The target is the tRNA (cytidine/uridine-2'-O-)-methyltransferase TrmJ from Verrucomicrobiota, possibly a single domain of it.

Target sequence: MSFRVNIENLSVILVEPTHPGNIGATARAMANMGVTDLRLVLPEEHLSEVAVKRAAHGLDVLKNASVHDHLTDALHDLHWVGGTTARNRKAQDRTVSLPDIAQAFPDHSCRMGLLFGRESSGLSNDELALCTALIHIPTHGKATSLNLSHAVMVTLYEMSRHYQPASATHGADVGSGIATVEELAGLRQHLESVLTQTDFMKTHQETGIMKRFDDFFARAQPTEHEIRMWRGMLHRVEITIRRSLENVSKQD

Starting nanobody, numbered sequentially along the chain: QVQLQESGGGLVQAGGSLRLSCAASGSISNLVNTDWDRQAPGKQRELVATIANNGDAYYADSVKGRFTISRDNAKNTVYLQMNSLKPEDTAVYYCNARLKPGPGDTVDYWGQGTQVTVSS

The predicted pose of the binder on its target:
Amino acid sequence: MSFRVNIENLSVILVEPTHPGNIGATARAMANMGVTDLRLVLPEEHLSEVAVKRAAHGLDVLKNASVHDHLTDALHDLHWVGGTTARNRKAQDRTVSLPDIAQAFPDHSCRMGLLFGRESSGLSNDELALCTALIHIPTHGKATSLNLSHAVMVTLYEMSRHYQPASATHGADVGSGIATVEELAGLRQHLESVLTQTDFMKTHQETGIMKRFDDFFARAQPTEHEIRMWRGMLHRVEITIRRSLENVSKQD
Amino acid sequence: QVQLQESGGGLVQAGGSLRLSCAASGSISNLVNTDWDRQAPGKQRELVATIANNGDAYYADSVKGRFTISRDNAKNTVYLQMNSLKPEDTAVYYCNARLKPGPGDTVDYWGQGTQVTVSS
């Protein structure tokens, strides 16, 4: 099945961008590539004179950017999130090289987000866990990192190679039943709680077990109905645990 | 549905001050920014100032240093403090609240406008 990117459903998300000029330059790159939905998580001075000047003809993108205190709020309505990483990771880590980005696209048209991290440190592991795909941007020079706005521009260019025709501006089937980031986050939190209650993992024990579940769900791209089925199952487990604890208390 | 009500306009002599208010009724949980625009007779509407939901602000060059935009989250009200007013500031001032419920979905709400007249 040939997937095409709907530009009206494509968002750019910057996590804690600290340099206003880079925010402005990002808005400019977005305007050049026809993308209008910019989302900022805890930005620094994104409407400063520096940012506005660097945005140039992208001022409307910059001015209309949404601002969020938490990444999950910025991603809540997206179905597919591609996050950038400097590390070239193994295939089991959902990593794709940018030139091959289409291999990571979902099977159906949906709301897509491109996630870019802090200039100095990129995306954290917790932030990468929210991503459906990890995008590695290859470089050929001695420096291994790109300026934030340059990373945005090259990524948007690769996405543009897959845009659907402008004539398809109708209310096409958006989301096609795939769970949103918010729905997946709800399942993830619910699962983590149950796994802790059953001593499958300890309260402060983290990362390896939940990362494997994150990778599994990213590959599965579950539907909203499947999420509800999982949550229903977990709820039944919680009821059983509660009844078992009550019986032990009565015997003691 | 959001409704915006501007107030605080009126007649003032050059060099004077006014404070405009834009009070929002309804839910603004998806608010991106609030703008003050103005339109003088026979001219096109122009942006005066913008305040983002995090408090960052932008000003047109013609008003920078004289006007201040601010927000009271408890009252869902955005203010425009206008100092050192000039006859050129005479216009109808409009408040705009821009919401973004989803990608590609932008909804603008406009107030009815408030007249500011600066006499020489």

Every structure and every verdict on binding below comes from computed models; nothing here has been measured at the bench.

### Variant 1: p.Gly55Ser/p.Asp56Gln

Both edits sit in CDR2 of the starting nanobody. This variant is a better predicted binder than the start, so it becomes the current lead. In the start, the binder's Asp56 packs against target residues Glu45, His46 and Leu47, and hydrogen-bonds to His46 through both its side chain and its backbone. Gln56 keeps the packing but loses those hydrogen bonds. Position 55 has no steady target contact before or after. A plausible reason for the gain is charge: Asp56 is negative and sits beside the target's negative Glu45, while Gln is neutral. The two edits are not separated, so Ser55 may also contribute.

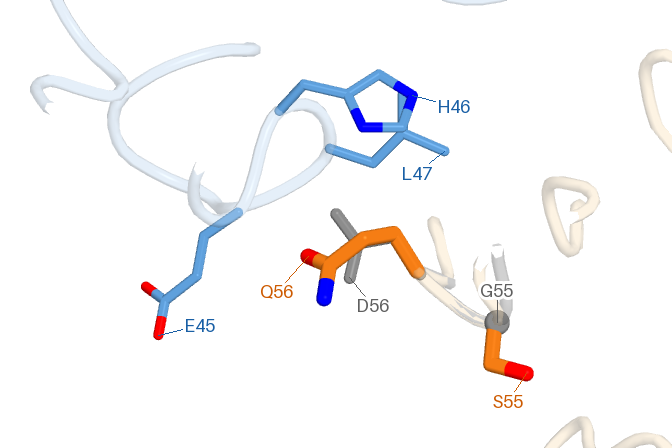
Close-up of p.Asp56Gln and p.Gly55Ser near target residues Glu45, His46 and Leu47, with the old side chains in gray, the new ones in orange and the target in blue. These views use one predicted model apiece and draw its polar contacts as dashes; a bond that most other predictions lack is treated as absent in the text.

### Variant 2: p.Ala57Trp/p.Pro103Tyr

One edit is in CDR2, the other in CDR3. Together they come out behind the current lead in the prediction, and neither is kept. Ala57 only brushes the target's Leu47, and Trp57 does no more than that despite its size. Pro103 packs on target residues Asp77 and Arg111. Tyr103 still packs on Arg111 and its backbone hydrogen-bonds to both residues, but the packing on Asp77 is gone. The likeliest reading is that two much bulkier side chains bring no matching gain in side-chain contact.

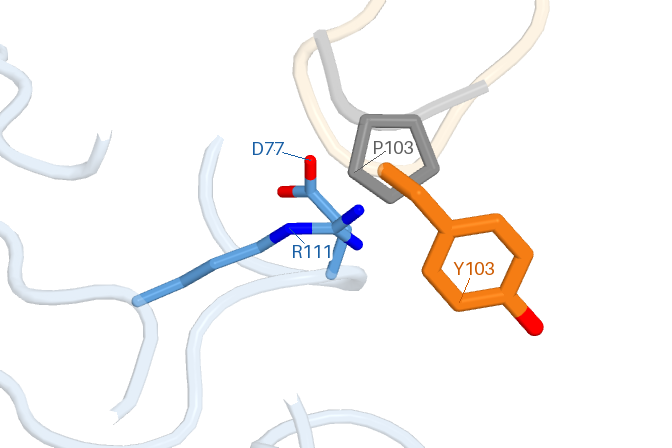
Close-up of p.Pro103Tyr beside target residues Asp77 and Arg111.

### Variant 3: p.Asn53Tyr/p.Arg98Trp

These edits fall in CDR2 and CDR3. The predicted effect is strongly negative, and the current lead stays in place. In that lead, Asn53 hydrogen-bonds to the backbone of the target's Val67, while Arg98 both hydrogen-bonds to and packs on the target's Asn64. The model finds no dependable placement for the variant, so its new contacts can't be read. One possible factor is that Trp98 gives up a charged, strongly polar side chain next to polar Asn64. Tyr53 could be just as responsible.

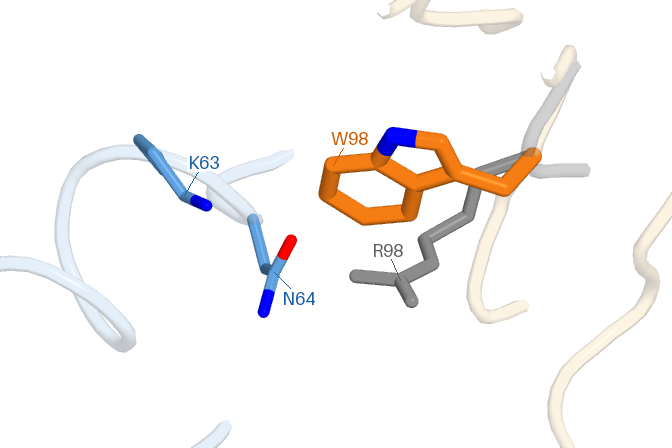
Close-up of p.Arg98Trp laid onto the earlier design's pose, with target residues Lys63 and Asn64.

### Variant 4: p.Asn53Asp/p.Tyr58Asp

Both CDR2 positions become aspartate here. The result is a much poorer predicted binder, and the current lead is unchanged. Before the edits, Asn53 hydrogen-bonds to the backbone of Val67 on the target, and Tyr58 packs on the target's Val52 and Leu59. Afterwards the pose is too uncertain to interpret. Chemistry offers a hint at position 58: a small, negatively charged side chain is a poor substitute for an aromatic ring against two nonpolar residues.

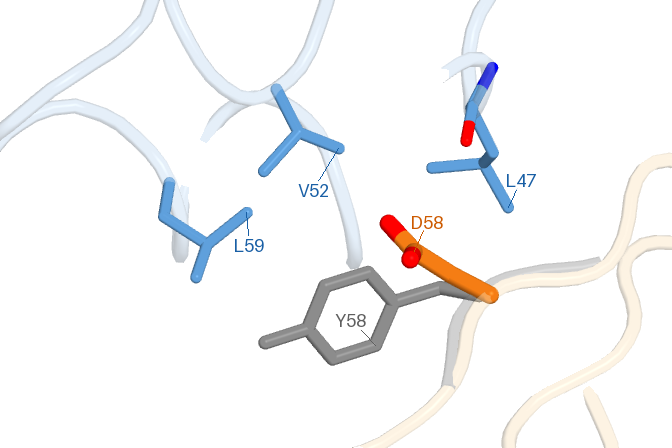
Close-up of p.Tyr58Asp laid onto the earlier design's pose, with target residues Leu47, Val52 and Leu59.

### Variant 5: p.Asn53Tyr/p.Tyr58Phe

This pair is again in CDR2. It is a poorer predicted binder than the current lead, so it goes no further. Phe58 holds the same packing on the target's Val52 and Leu59 that Tyr58 had. Tyr53 loses Asn53's hydrogen bond to the Val67 backbone and only grazes Val67 and Asp69. Elsewhere, the binder's Pro103 stops packing on Asp77. Tyr53 seems to earn little contact for its bulk, but the contacts don't settle which edit does the harm.

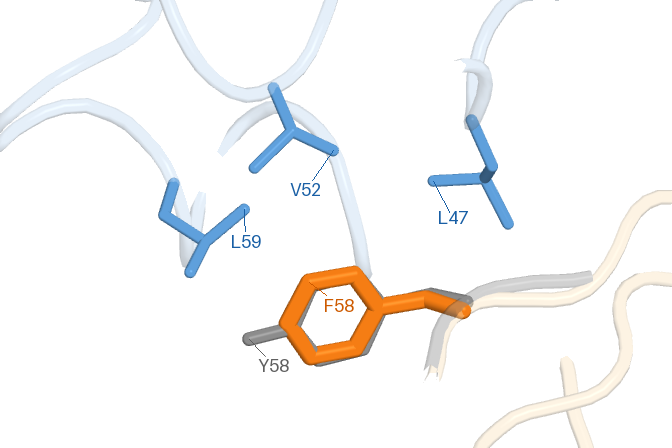
Close-up of p.Tyr58Phe with target residues Leu47, Val52 and Leu59.

### Variant 6: p.Thr106Leu/p.Val107Glu

Two neighbors late in CDR3 change. The predicted effect is positive, and this variant takes over as the current lead. Neither original residue has a steady target contact. Leu106 now packs on the target's Asn64, whereas Glu107 still reaches nothing. Other binder residues shift too: Lys64, in the framework, forms a salt bridge with Glu49; Lys100 hydrogen-bonds to the backbone of Leu38; and Pro103 packs on Asp37 instead of Asp77. Arg98 loses its packing on Asn64. Leu106's larger nonpolar surface may help, but Glu107 can't be ruled out as a contributor.

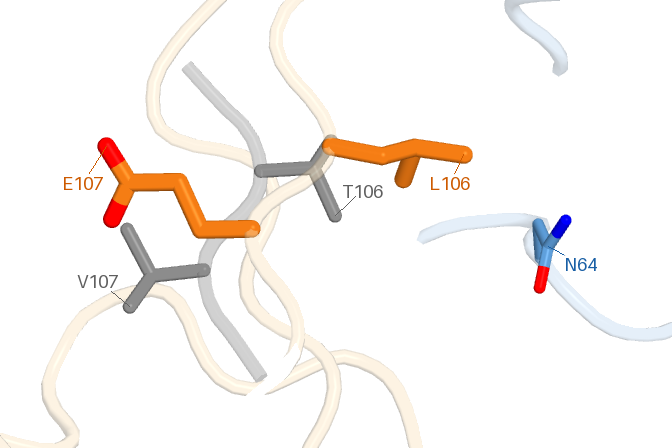
Close-up of p.Thr106Leu and p.Val107Glu near target residue Asn64.

### Variant 7: p.Gly104Arg/p.Asp105Ile

Both edits are in CDR3. Against the new lead, the pair comes out behind in the prediction and is dropped. Arg104 looks attractive in isolation, since it packs on the target's Glu8 and forms a salt bridge with it, where Gly104 made only slight contact. Ile105, however, loses Asp105's light touch on the target's Arg111. Val32's packing on Ser66 also disappears, as do the hydrogen bonds from Asn53 to the Val67 backbone and from Lys100 to the Leu38 backbone. Removing a negative charge near positive Arg111 may be part of the cost.

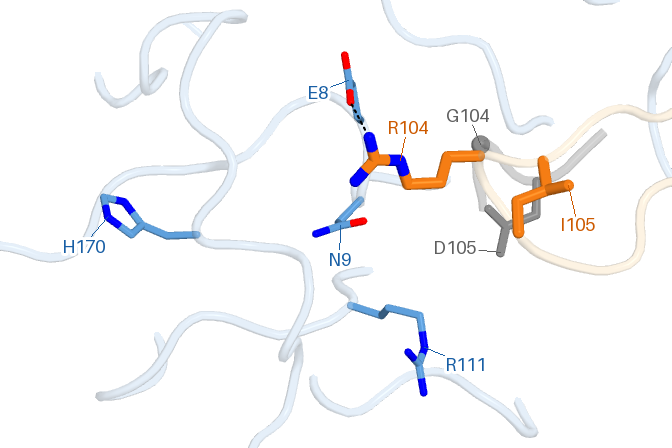
Close-up of p.Gly104Arg and p.Asp105Ile with target residues Glu8, Asn9, Arg111 and His170.

### Variant 8: p.Tyr58Arg/p.Asp105Leu

Here a CDR2 edit joins one in CDR3. It is a poorer predicted binder, and the current lead stands. Arg58 still packs on the target's Val52, as Tyr58 does. Leu105 has no steady contact, so the light touch on Arg111 is lost. The binder's Asp35 also loses its salt bridge with Lys63, although Arg98 no longer sits close to that like-charged lysine. As with Ile105, a nonpolar residue replaces a negative one near Arg111, which may count against it.

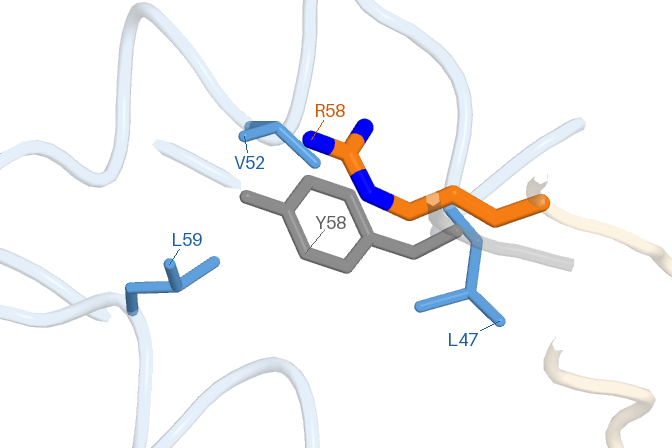
Close-up of p.Tyr58Arg with target residues Leu47, Val52 and Leu59.

### Variant 9: p.Val32Asp/p.Tyr58Phe

The edits lie in CDR1 and CDR2. This one falls far behind the current lead in the prediction and is not carried forward. In the lead, Val32 packs on the target's Ala65 and Ser66, and Tyr58 packs on Val52. The variant's own pose isn't reliable enough to show what replaces those contacts. Asp32 is the likelier problem, since it puts a negative charge where a nonpolar side chain was packing, but the pairing leaves that unproven.

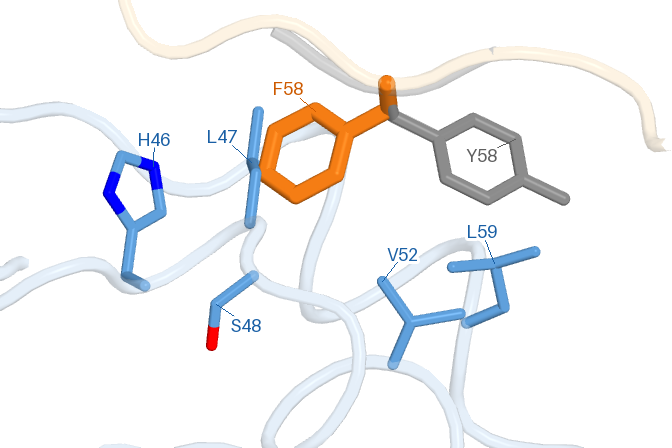
Close-up of p.Tyr58Phe laid onto the earlier design's pose, with target residues His46, Leu47, Ser48, Val52 and Leu59.

### Variant 10: p.Asn33Ala/p.Asn53Arg

One CDR1 and one CDR2 asparagine are replaced. The variant comes out ahead in the prediction and becomes the current lead. On paper this is surprising. Asn33 gives up a hydrogen bond to the backbone of the target's Lys63, and Asn53 gives up its bond to the Val67 backbone; Ala33 touches nothing steadily, and Arg53 only skims Val67. Asp35's salt bridge with Lys63 goes as well. In return, Arg98 gains a hydrogen bond to the Lys63 backbone and is no longer crowded against that residue's like charge. The contacts don't fully explain the gain, and neither edit can claim it alone.

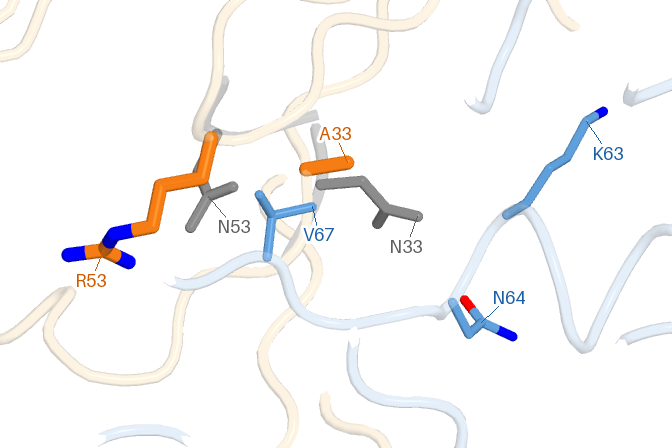
Close-up of p.Asn33Ala and p.Asn53Arg with target residues Lys63, Asn64 and Val67.

### Variant 11: p.Ala52Gly/p.Arg53Asn

Both edits are in CDR2, and the second restores the starting residue. The predicted effect is strongly negative, so the current lead keeps Ala52 and Arg53. Asn53 recovers its hydrogen bond to the Val67 backbone, and Val32 gains packing on the target's Ala65. Against that, Arg98 is back near the like charge of Lys63, and Gly52 touches only Leu47, where Ala52 lightly met both His46 and Leu47. These small contact changes don't account for so large a drop.

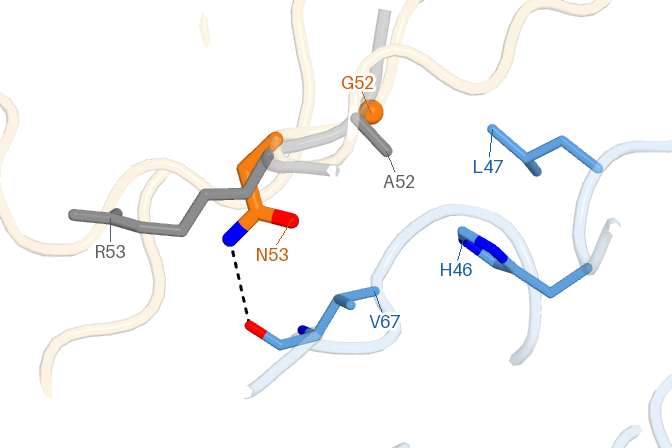
Close-up of p.Ala52Gly and p.Arg53Asn with target residues His46, Leu47 and Val67.

### Variant 12: p.Asn30Arg/p.Ala52Gly

This combines a CDR1 edit with one in CDR2. It is a far poorer predicted binder, and the current lead holds. Arg30 picks up what Asn30 lacks: a salt bridge with the target's Asp73, plus a hydrogen bond to His76 and packing on it. Gly52, meanwhile, loses Ala52's light contacts with His46 and Leu47. Glycine has no side chain to fill that space, which may matter, though the contacts alone don't explain the size of the loss.

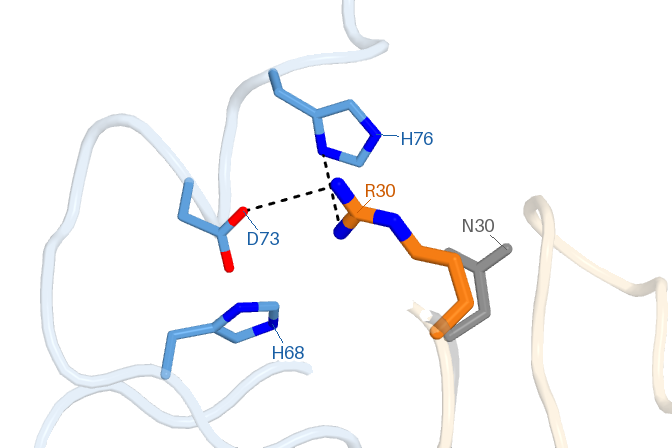
Close-up of p.Asn30Arg with target residues His68, Asp73 and His76.

### Variant 13: p.Arg53Asn/p.Gln56Tyr

Two CDR2 positions change. Measured against the current lead, this is a poorer predicted binder, and both edits are discarded. Asn53 once more hydrogen-bonds to the Val67 backbone. Tyr56 packs on the target's Glu44, Glu45 and His46, whereas Gln56 packs on Glu45, His46 and Leu47. The larger aromatic ring may fit this partly acidic stretch less well than Gln, but the return to Asn53 could also be to blame.

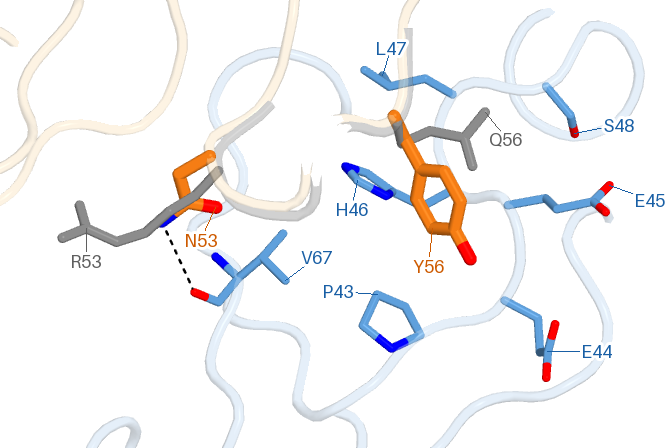
Close-up of p.Gln56Tyr and p.Arg53Asn with target residues Pro43, Glu44, Glu45, His46, Leu47, Ser48 and Val67.

### Variant 14: p.Thr34Ile/p.Ala52Gly

A CDR1 edit and a CDR2 edit are paired. The variant lands far behind in the prediction, leaving the current lead as it was. Position 34 has no steady target contact with either residue. Gly52 again loses the slight contacts with His46 and Leu47. The missing methyl group may contribute, but so little visible change at the interface doesn't explain a large loss.

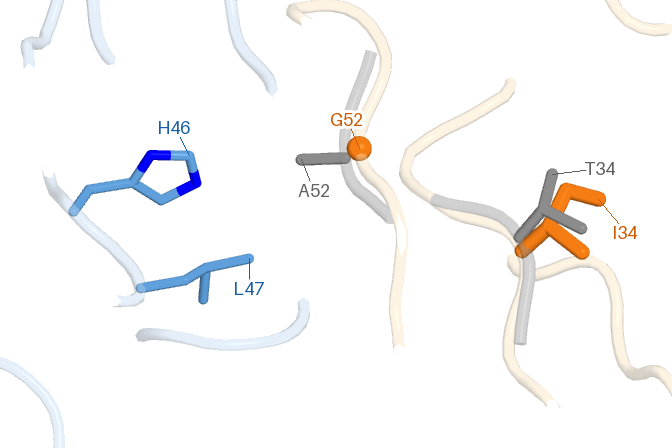
Close-up of p.Ala52Gly and p.Thr34Ile with target residues His46 and Leu47.

### Variant 15: p.Tyr58Arg/p.Pro103Lys

These edits are in CDR2 and CDR3. The predicted effect is negative and large, and the current lead remains. Arg58 keeps the packing on Val52. Lys103 still packs on Arg111, and its backbone hydrogen-bonds to Asp77, but Pro103's packing on the target's Asp37 is lost. Placing a positive lysine against positive Arg111 is a plausible penalty, though Arg58 may add its own.

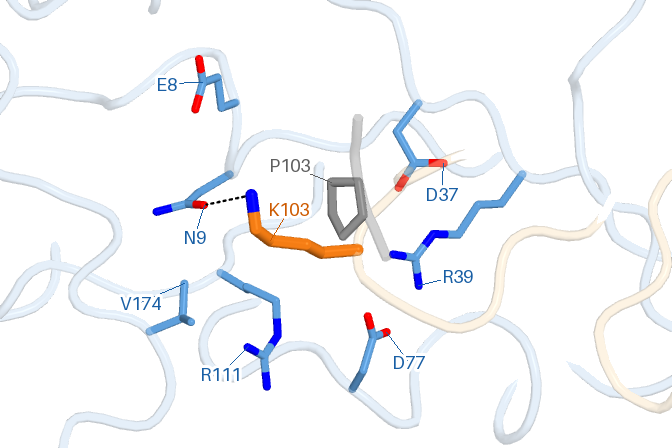
Close-up of p.Pro103Lys with target residues Glu8, Asn9, Asp37, Arg39, Asp77, Arg111 and Val174.

### Variant 16: p.Val32Ala/p.Tyr58Lys

CDR1 and CDR2 each take one edit. This is a much poorer predicted binder than the current lead, which is retained. There, Val32 packs on the target's Asn64 and Tyr58 packs on Val52. No trustworthy pose emerges for the variant, so the replacement contacts are unknown. Ala32 offers less surface, and Lys58 swaps an aromatic ring for a charged chain; either could plausibly hurt.

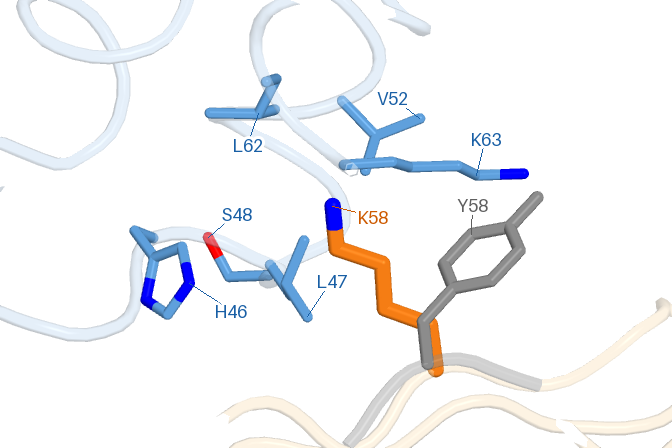
Close-up of p.Tyr58Lys laid onto the earlier design's pose, with target residues His46, Leu47, Ser48, Val52, Leu62 and Lys63.

### What this target wants from a binder

The best design overall is the one from variant 10, which carries Ala33, Arg53, Ser55, Gln56, Leu106 and Glu107. It is a far better predicted binder than the start.

Final sequence: QVQLQESGGGLVQAGGSLRLSCAASGSISNLVATDWDRQAPGKQRELVATIARNSQAYYADSVKGRFTISRDNAKNTVYLQMNSLKPEDTAVYYCNARLKPGPGDLEDYWGQGTQVTVSS

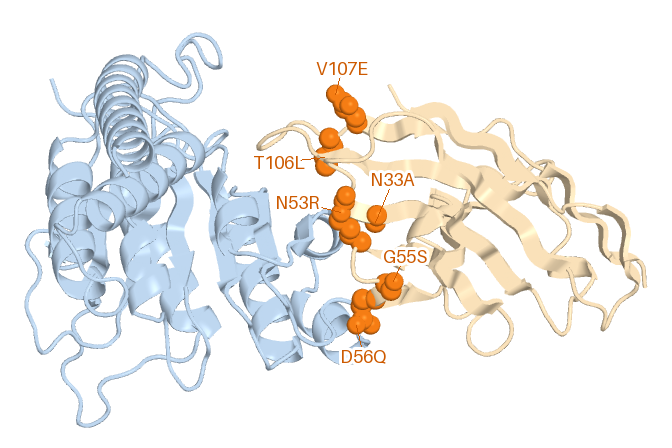
The whole final complex, with the target in pale blue, the binder in pale orange and the side chains that differ from the start as orange spheres.

The predictions favor Tyr at 58, packing on the target's Val52. Phe, Asp, Arg and Lys all appear in losing pairs, so none is cleanly tested, but none gives a reason to switch. Val32 suits a compact nonpolar role near Asn64; both pairs that replace it, with Asp or Ala, do much worse. At 56, neutral Gln looks well matched to Glu45, His46 and Leu47, better than Asp or Tyr in the pairs tried.

In CDR3, keep Pro103 against Asp37 and Arg111, and avoid adding positive charge there. Asp105 is worth keeping near Arg111, since both nonpolar replacements come in losing pairs. Leu106 packs on Asn64 and arrives with a gain shared with Glu107. Arg98 hydrogen-bonds to Asn64 and the Lys63 backbone, and its one replacement, Trp, sits in a much poorer pair. Lys100 with Asp37 and Lys64 with Glu49 supply matched charges, though neither lysine is tested by an edit.

Leave Ala52 alone: all three pairs containing Gly52 drop sharply, whatever the partner. Arg53 is favored in the final setting, but its benefit is never separated from Ala33's. Finally, don't judge an edit by its new contacts alone. Arg30 and Arg104 each gain a salt bridge, yet both belong to variants predicted to bind less well.